Student: What surface does this antibody Fv cover on its target, a DNA-binding protein from Alphaproteobacteria? Here are the sequences.

Target: MDIRDIFAQNIRRVRRQRGVSQEELASLANIDRTYVSALERSVYSASLDVVASIAKALDVEPHELLLKSRRN

Starting Fv: VH: QVQLQQPGAELVKPGTSMKLSCKASGYILTMPWLHWVKQRPGQGLEWIGMILTDIGFAKYNENFKSKATLTVDKSSSTAYMQFSSLTSEDSAVYYCVRMNLSLFDVYKSEAYWGQGTTLTVSS VL: DIVLTQSPASLAVSLGQRATISCRASESLEENDDNNLHWYQQKPGQPPKLLIFRASYRASGIPVRFSGSGSRTDFTLTINPVEADDVATYYCHQTFQLPYTFGSGTKLEIK

The two are predicted to dock like this:
Amino acid sequence: MDIRDIFAQNIRRVRRQRGVSQEELASLANIDRTYVSALERSVYSASLDVVASIAKALDVEPHELLLKSRRN
Amino acid sequence: QVQLQQPGAELVKPGTSMKLSCKASGYILTMPWLHWVKQRPGQGLEWIGMILTDIGFAKYNENFKSKATLTVDKSSSTAYMQFSSLTSEDSAVYYCVRMNLSLFDVYKSEAYWGQGTTLTVSS
Amino acid sequence: DIVLTQSPASLAVSLGQRATISCRASESLEENDDNNLHWYQQKPGQPPKLLIFRASYRASGIPVRFSGSGSRTDFTLTINPVEADDVATYYCHQTFQLPYTFGSGTKLEIK
């Protein structure tokens, strides 16, 4: 499983748990909503700064967004 | 060391508005989310909502959107829940809670609860 | 909203015996082998105290006689052996999705 797929899955999972829309996440992380959408579709490779900004907005540690689920 | 400080009790009249405070001490208020929970006597616990303490972005339980407004004052490390118009149904204990919501157990999940404010709305 | 149904509403257990408390969720709380279901203990006049998080992990400082199990929709808190200090109300709590919700509580008494 590609690291971009892992990141996308973890963003979607945590956003759902927090009730945060893509638009809200983009605002909180100070990035464009279309970029959030592209990250969740595994289209782009996020920089470490973007990973950190998303993790902060979702209140998780940055590394947790990169951890692979055993059931994938 | 105590992390979240709340007043013990508040007595108010119906129809008034007020703020309940939750002051962080011994630990600087940063992200994460700070949560508020209601408990009426003899009843269970209800989640009211949560606020990102760094920028004041809030999410609410739909049942509380018209009753409560969550804010934060970063300079005093104090979070607030403001009621717009109190009724006797608002009489309850109100907790502020810091929950560490981890995806995995590499870092322990912890919950720190304030001692709660007993709000009594009585004429 | 996810409804958490606890059973029994109350139970009385002799000192030294096993207490078993059930929590059933109206929807699965499982995602990627993680179950966002937690257990709290609350004594009168005190805030809830975290016992178990993510179904089966014991919070810091919690005695090994408290354990949690289950997945998806069916979860169990086990207290074995029951001690006098365990008289309290126990709540399950889900953080799987908003709004976060709590079970209705189970009051444990000593027989």

Tutor: It covers parts of several helices and their neighbouring loops, with a basic stretch at R13, R16 and R18, an exposed L28, and acidic residues including E24, D59 and E64. Numbering runs sequentially along each chain, without an antibody scheme. Every structure here, and every verdict on whether binding rises, falls or holds, comes from computation rather than measurement.

Student: The first trial is VH L103I+F104L, in CDR-H3. L103 lies against target R13, V14 and E64, F104 against E64 and L67, and both hydrogen-bond to E64 through their backbones. What happens?

Tutor: It ranks about level with the parent sequence, our best design so far, which stays. I103 has no lasting target contact, and L104 keeps only its packing with E64. The contacts don't explain why those losses cost so little.

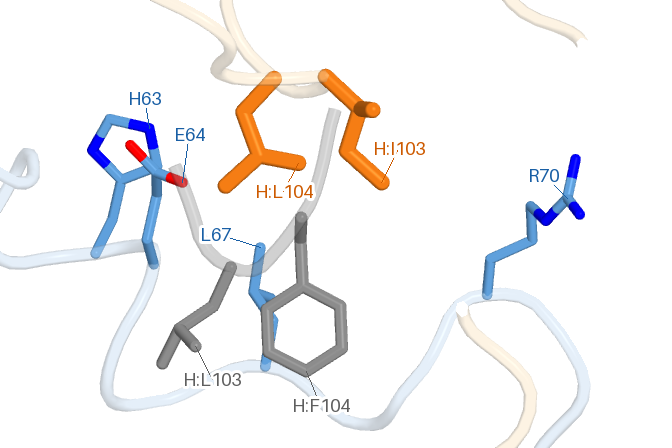
VH L103I+F104L near target H63, E64, L67 and R70, with the old binder overlaid on the new pose, old side chains gray, new ones orange and target residues blue. In every panel, a dashed line is a polar contact in that particular model; some don't hold up in repeat predictions, and the text doesn't count them.

Student: What about VL L98G? This CDR-L3 leucine rests against target R18 and G19.

Tutor: The design is predicted to bind far more weakly, and no reliable complex emerges. Glycine removes the side chain and loosens the backbone, and either could unsettle the loop.

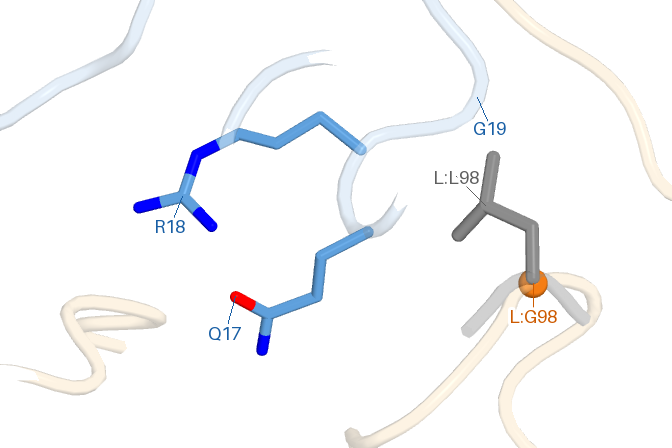
VL L98G beside target Q17, R18 and G19.

Student: And VL L98N, at that same contact with R18 and G19?

Tutor: It also ranks far worse, again without a trustworthy pose. Asparagine is close to leucine in size but polar, so the two swaps together suggest that this spot needs nonpolar bulk. L98 stays.

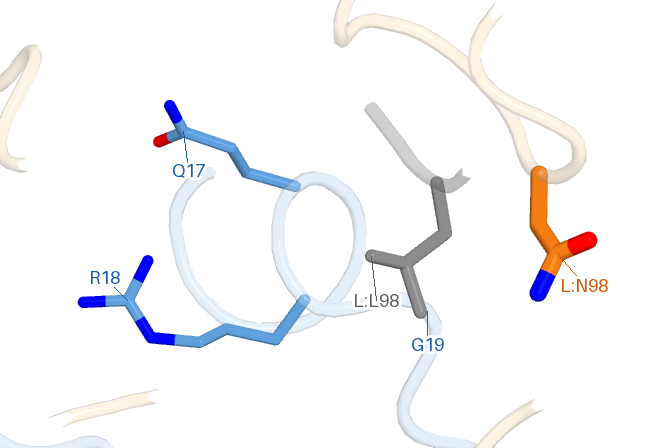
VL L98N with target Q17, R18 and G19.

Student: VH M31, in CDR-H1, touches target K56 and A57. How does M31L fare?

Tutor: Predicted binding is essentially unchanged, so the swap isn't kept. L31 touches only K56. VH W33 gains a hydrogen bond to the A57 backbone and VL N36 one to Q17, while VH F104 loses its bond to E64. Either hydrophobic residue seems adequate.

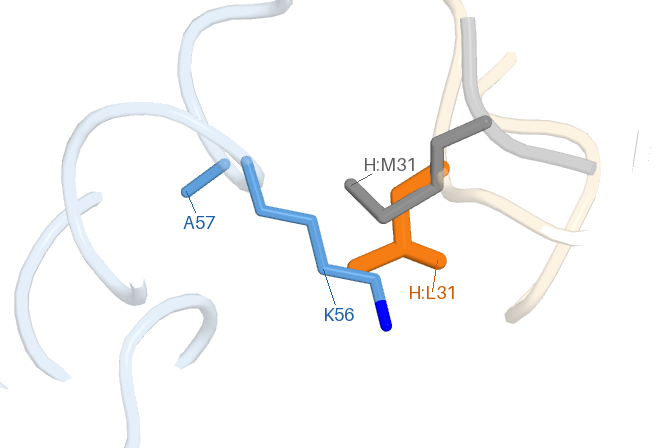
VH M31L next to target K56 and A57.

Student: Next is VH K59N+VL D33L. K59, in CDR-H2, hydrogen-bonds to the target's G19 backbone and forms a salt bridge with E24. D33, in CDR-L1, lies against R71 and pairs with its charge.

Tutor: This underperforms badly in silico and yields no dependable structure. Each swap removes a charge that complements the target, a plausible cause, but their shares can't be separated.

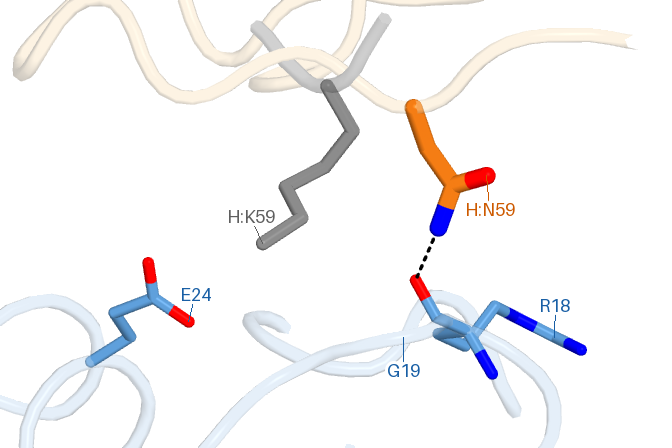
VH K59N near target R18, G19 and E24.

Student: VH L52, in CDR-H2, only grazes target L28 and A57. What does L52G do?

Tutor: The ranking holds about steady, and the parent sequence stays. G52 makes no persistent contact. VL N36 gains a hydrogen bond to Q17, while VH L103 and F104 lose their backbone bonds to E64. The leucine apparently contributes little.

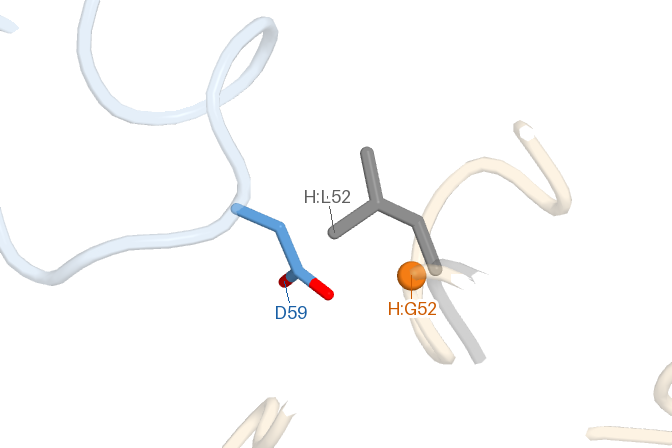
VH L52G near target D59, with the old binder overlaid on the new pose.

Student: Then VH K59V+F104I. K59 holds target G19 and E24, while F104 meets E64 and L67.

Tutor: Binding is predicted to be much weaker, with no credible pose. Both trials that replace K59 fare badly, and position 104 tolerated leucine earlier, so I suspect the lost lysine. It is never swapped alone, though, and isoleucine's branching near the backbone could also matter.

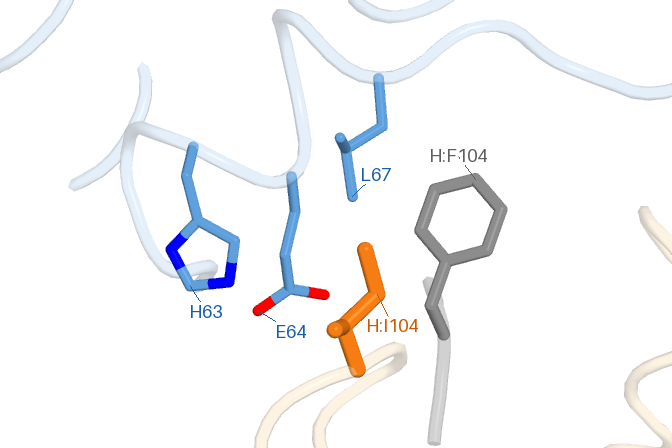
VH F104I beside target H63, E64 and L67.

Student: How about VH M50L? The methionine, in CDR-H2, leans on target R18.

Tutor: It performs much like the parent sequence in silico and isn't adopted. The shorter leucine just brushes R18, so close packing from this position looks dispensable.

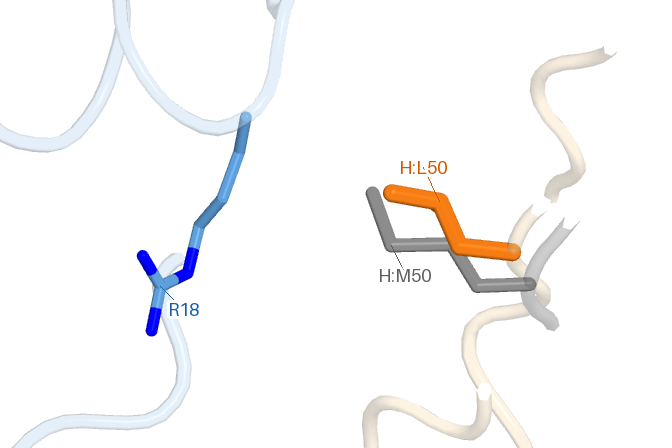
VH M50L facing target R18.

Student: Now VH I55K+Y107V. I55, in CDR-H2, contacts target L28, and Y107, in CDR-H3, has no regular target contact.

Tutor: The pair ranks better and becomes the parent sequence. K55 still meets L28, as lysine's hydrocarbon stem allows, and V107 remains out of steady contact. VH W33 gains a hydrogen bond to the A57 backbone, but that also appeared with M31L without benefit. The contacts don't explain the gain, and neither swap can take sole credit.

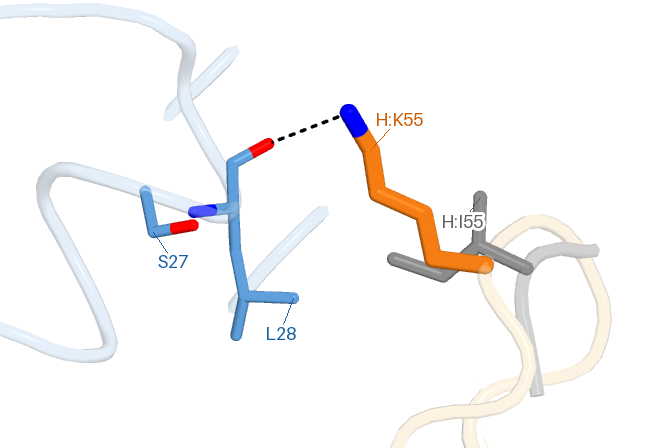
VH I55K alongside target S27 and L28.

Student: VL Y100, in CDR-L3, hydrogen-bonds to the backbone of target Q17. What comes of Y100N?

Tutor: The variant is predicted to bind more weakly, so tyrosine stays. N100 makes no stable contact, probably because it is too short to reach Q17. VH W33 now touches R18 but loses its A57 bond, and VH L103 loses its bond to E64.

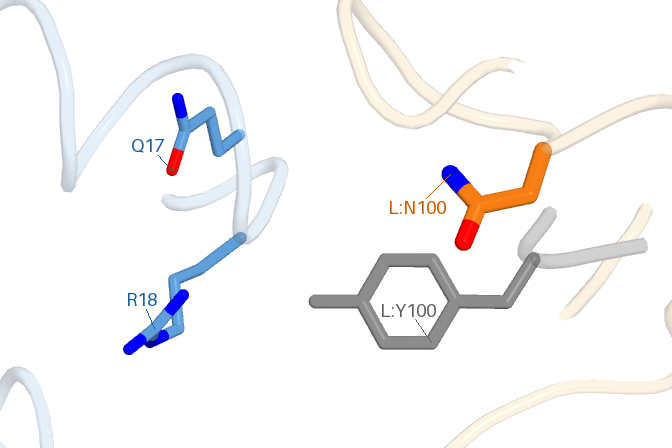
VL Y100N near target Q17 and R18.

Student: And VH L103E? In this parent sequence the leucine sits among target R13, V14, V60 and E64, with a backbone bond to E64.

Tutor: It ranks worse, although E103 forms a salt bridge with R13 and a hydrogen bond to Q17. VL D34 trades its R13 salt bridge for one with R70, and VH F104 leaves K68. Since isoleucine was tolerated in a pair even without contacts, the cost may lie in placing a charge near two valines and the acidic E64.

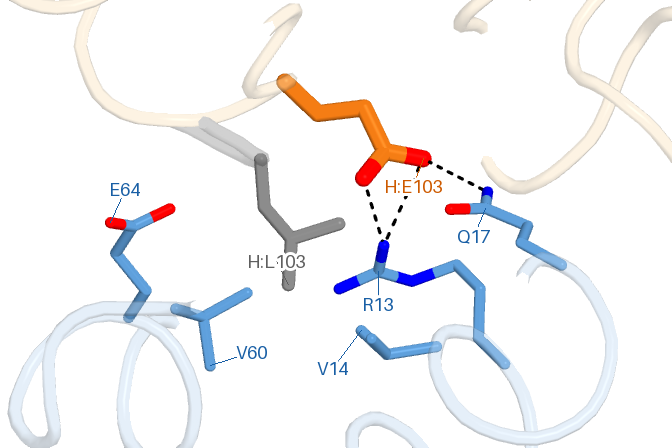
VH L103E among target R13, V14, Q17, V60 and E64.

Student: Take VH D105S+VL N32D. D105, in CDR-H3, skims target E64 and R70, and N32, in CDR-L1, lightly touches Q9, R13 and S69.

Tutor: There is no clear predicted change, and neither swap is carried forward. S105 has no consistent contact. D32 hydrogen-bonds to Q9, lies against R13 and S69, and forms a salt bridge with R13, but VL D34 loses its own. One aspartate may simply be taking over from another.

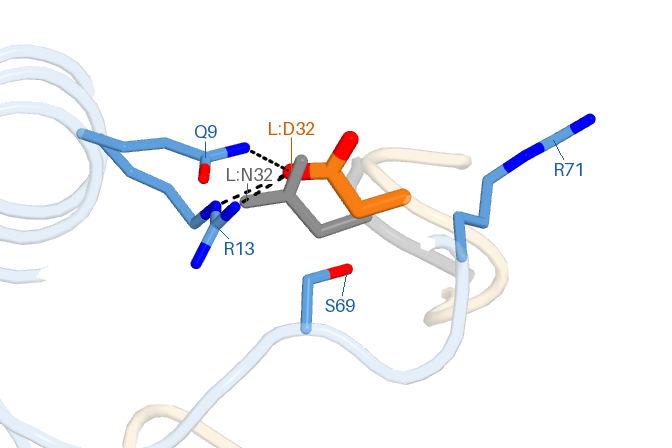
VL N32D with target Q9, R13, S69 and R71.

Student: What of VH W33I? This CDR-H1 tryptophan lies against target D59 and hydrogen-bonds to the A57 backbone.

Tutor: It outperforms the parent sequence in silico and is carried forward. Isoleucine gives up that bond but touches both R18 and D59. VH F57 gains contact with S27, while VH F104 loses K68 and VL D34 its R13 salt bridge. A compact hydrophobic side chain may fit between R18 and D59 more comfortably than the broad ring.

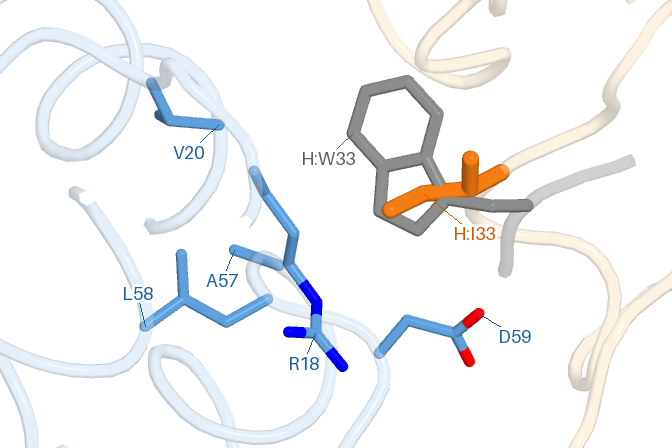
VH W33I among target R18, V20, A57, L58 and D59.

Student: VL Q97, in CDR-L3, makes only glancing contact with target R16 and Q17. How does Q97E do?

Tutor: It ranks about the same and is set aside. E97 stays just as marginal, forming no salt bridge with R16, though VH K108 gains one with E61. An opposite charge nearby seems to offer little unless it actually engages.

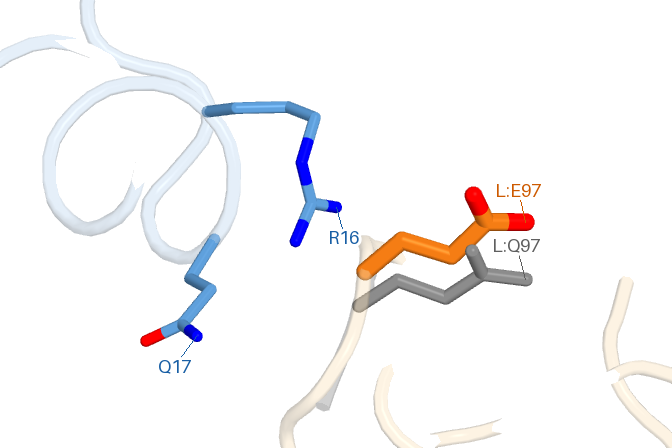
VL Q97E beside target R16 and Q17.

Student: Next comes VH K55I+VL N32T. K55 rests on target L28, and N32 now lies against R13 and S69, hydrogen-bonding to S69.

Tutor: This ranks far worse, with no convincing pose, and is dropped. Threonine's branching might disturb CDR-L1, or lysine may matter more than its contact suggests. The starting design did have I55, but in a different background, so the cause stays unresolved.

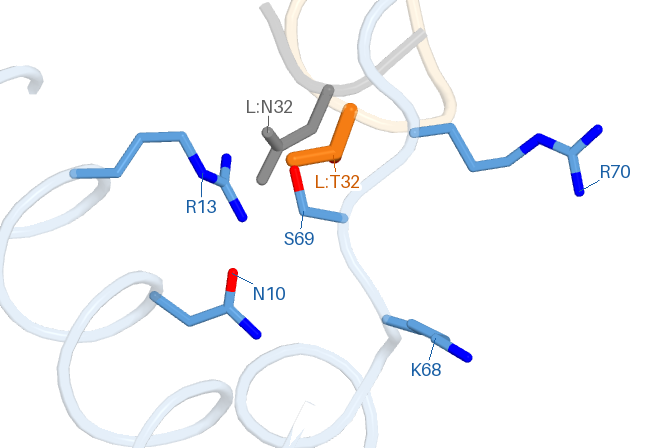
VL N32T near target N10, R13, K68, S69 and R70.

Student: VH N100, in CDR-H3, has no sustained contact with the target. What does N100R bring?

Tutor: The design is predicted to bind far more tightly and becomes the parent sequence. R100 forms salt bridges with E61 and E64, hydrogen-bonds to the D59 backbone, and lies along D59 and V60. VH L101 also gains a backbone bond to R18, and VH L103 and F104 reach N10. Arginine's length and positive charge probably let it engage an acidic patch beyond asparagine's reach.

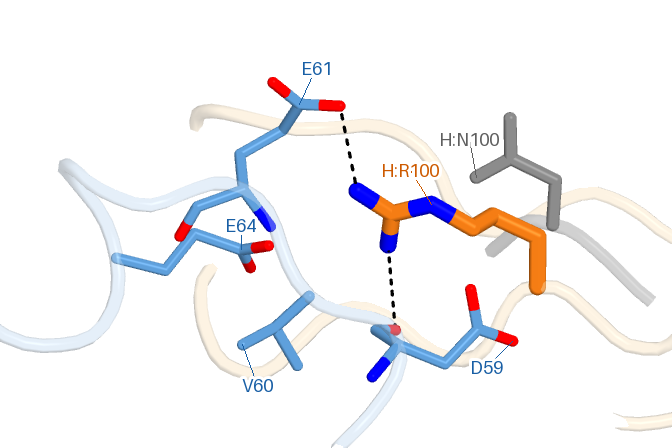
VH N100R with target D59, V60, E61 and E64.

Student: And VL N32H? The asparagine touches target R13 and S69, with a backbone bond to S69.

Tutor: Predicted binding hardly moves, so N32 stays. Histidine contacts Q9, R13 and S69 without that bond, and VH L103 picks up V14. The added packing may offset the lost bond.

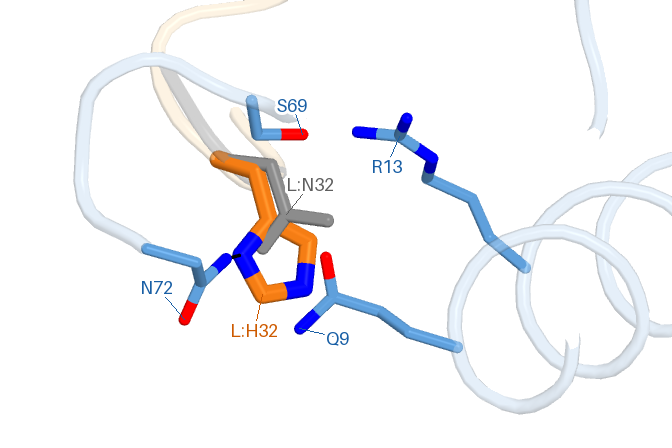
VL N32H beside target Q9, R13, S69 and N72.

Student: What about VH D105Y+VL Y100Q? D105 now forms a salt bridge with target R70, and Y100 bonds to the Q17 backbone.

Tutor: The pair underperforms in silico and isn't kept. Y105 rests against R70 without a charge to pair, and Q100 has no lasting contact. VH L101 loses its R18 bond and VL L98 its G19 contact, though some packing is gained elsewhere. The result echoes VL Y100N, which points to the lost tyrosine, but the missing salt bridge may contribute too.

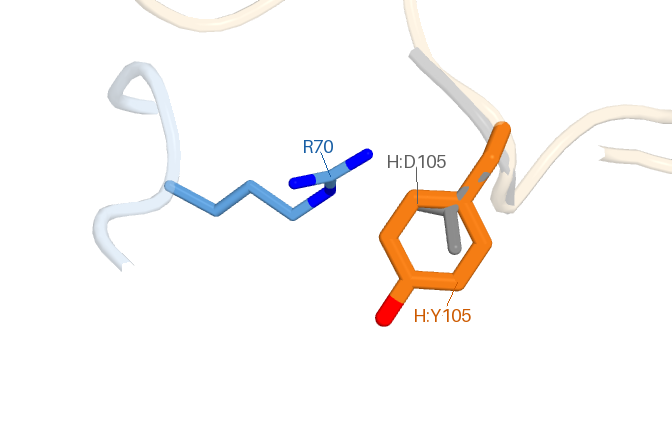
VH D105Y next to target R70.

Student: Which design comes out best overall?

Tutor: The one carrying VH W33I+I55K+N100R+Y107V, with VL unchanged. It ranks far better than the start, and its interface is confidently predicted.

Final Fv: VH: QVQLQQPGAELVKPGTSMKLSCKASGYILTMPILHWVKQRPGQGLEWIGMILTDKGFAKYNENFKSKATLTVDKSSSTAYMQFSSLTSEDSAVYYCVRMRLSLFDVVKSEAYWGQGTTLTVSS VL: DIVLTQSPASLAVSLGQRATISCRASESLEENDDNNLHWYQQKPGQPPKLLIFRASYRASGIPVRFSGSGSRTDFTLTINPVEADDVATYYCHQTFQLPYTFGSGTKLEIK

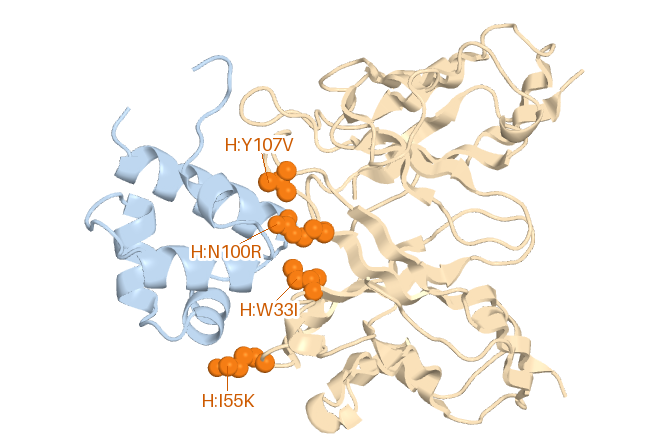
The whole final complex, with the target pale blue, the binder pale orange and side chains that differ from the start as orange spheres.

Student: So what does this target want from a binder?

Tutor: The predictions favor matching its charged patches with side chains that reach them. The clearest case is arginine at VH 100, against target D59, E61 and E64. In the final model VH R98 also pairs with D59 and VH K59 with E24, while VL E31, D33 and D34 and VH D105 meet target R16, R71, R13 and R70, respectively. None of these supporting pairs is tested alone.

Around target R18, they favor nonpolar side chains, with leucine at VL 98 and isoleucine over tryptophan at VH 33, plus tyrosine at VL 100 to reach the Q17 backbone. VH 103 and 104 suit hydrophobic residues beside E64, and VH K55 and V107 are supported only as a pair.

They argue against glycine or asparagine at VL 98, shorter polar residues at VL 100, glutamate at VH 103 and, less certainly, replacing VH K59. A new salt bridge that merely displaces an existing one brings no predicted gain.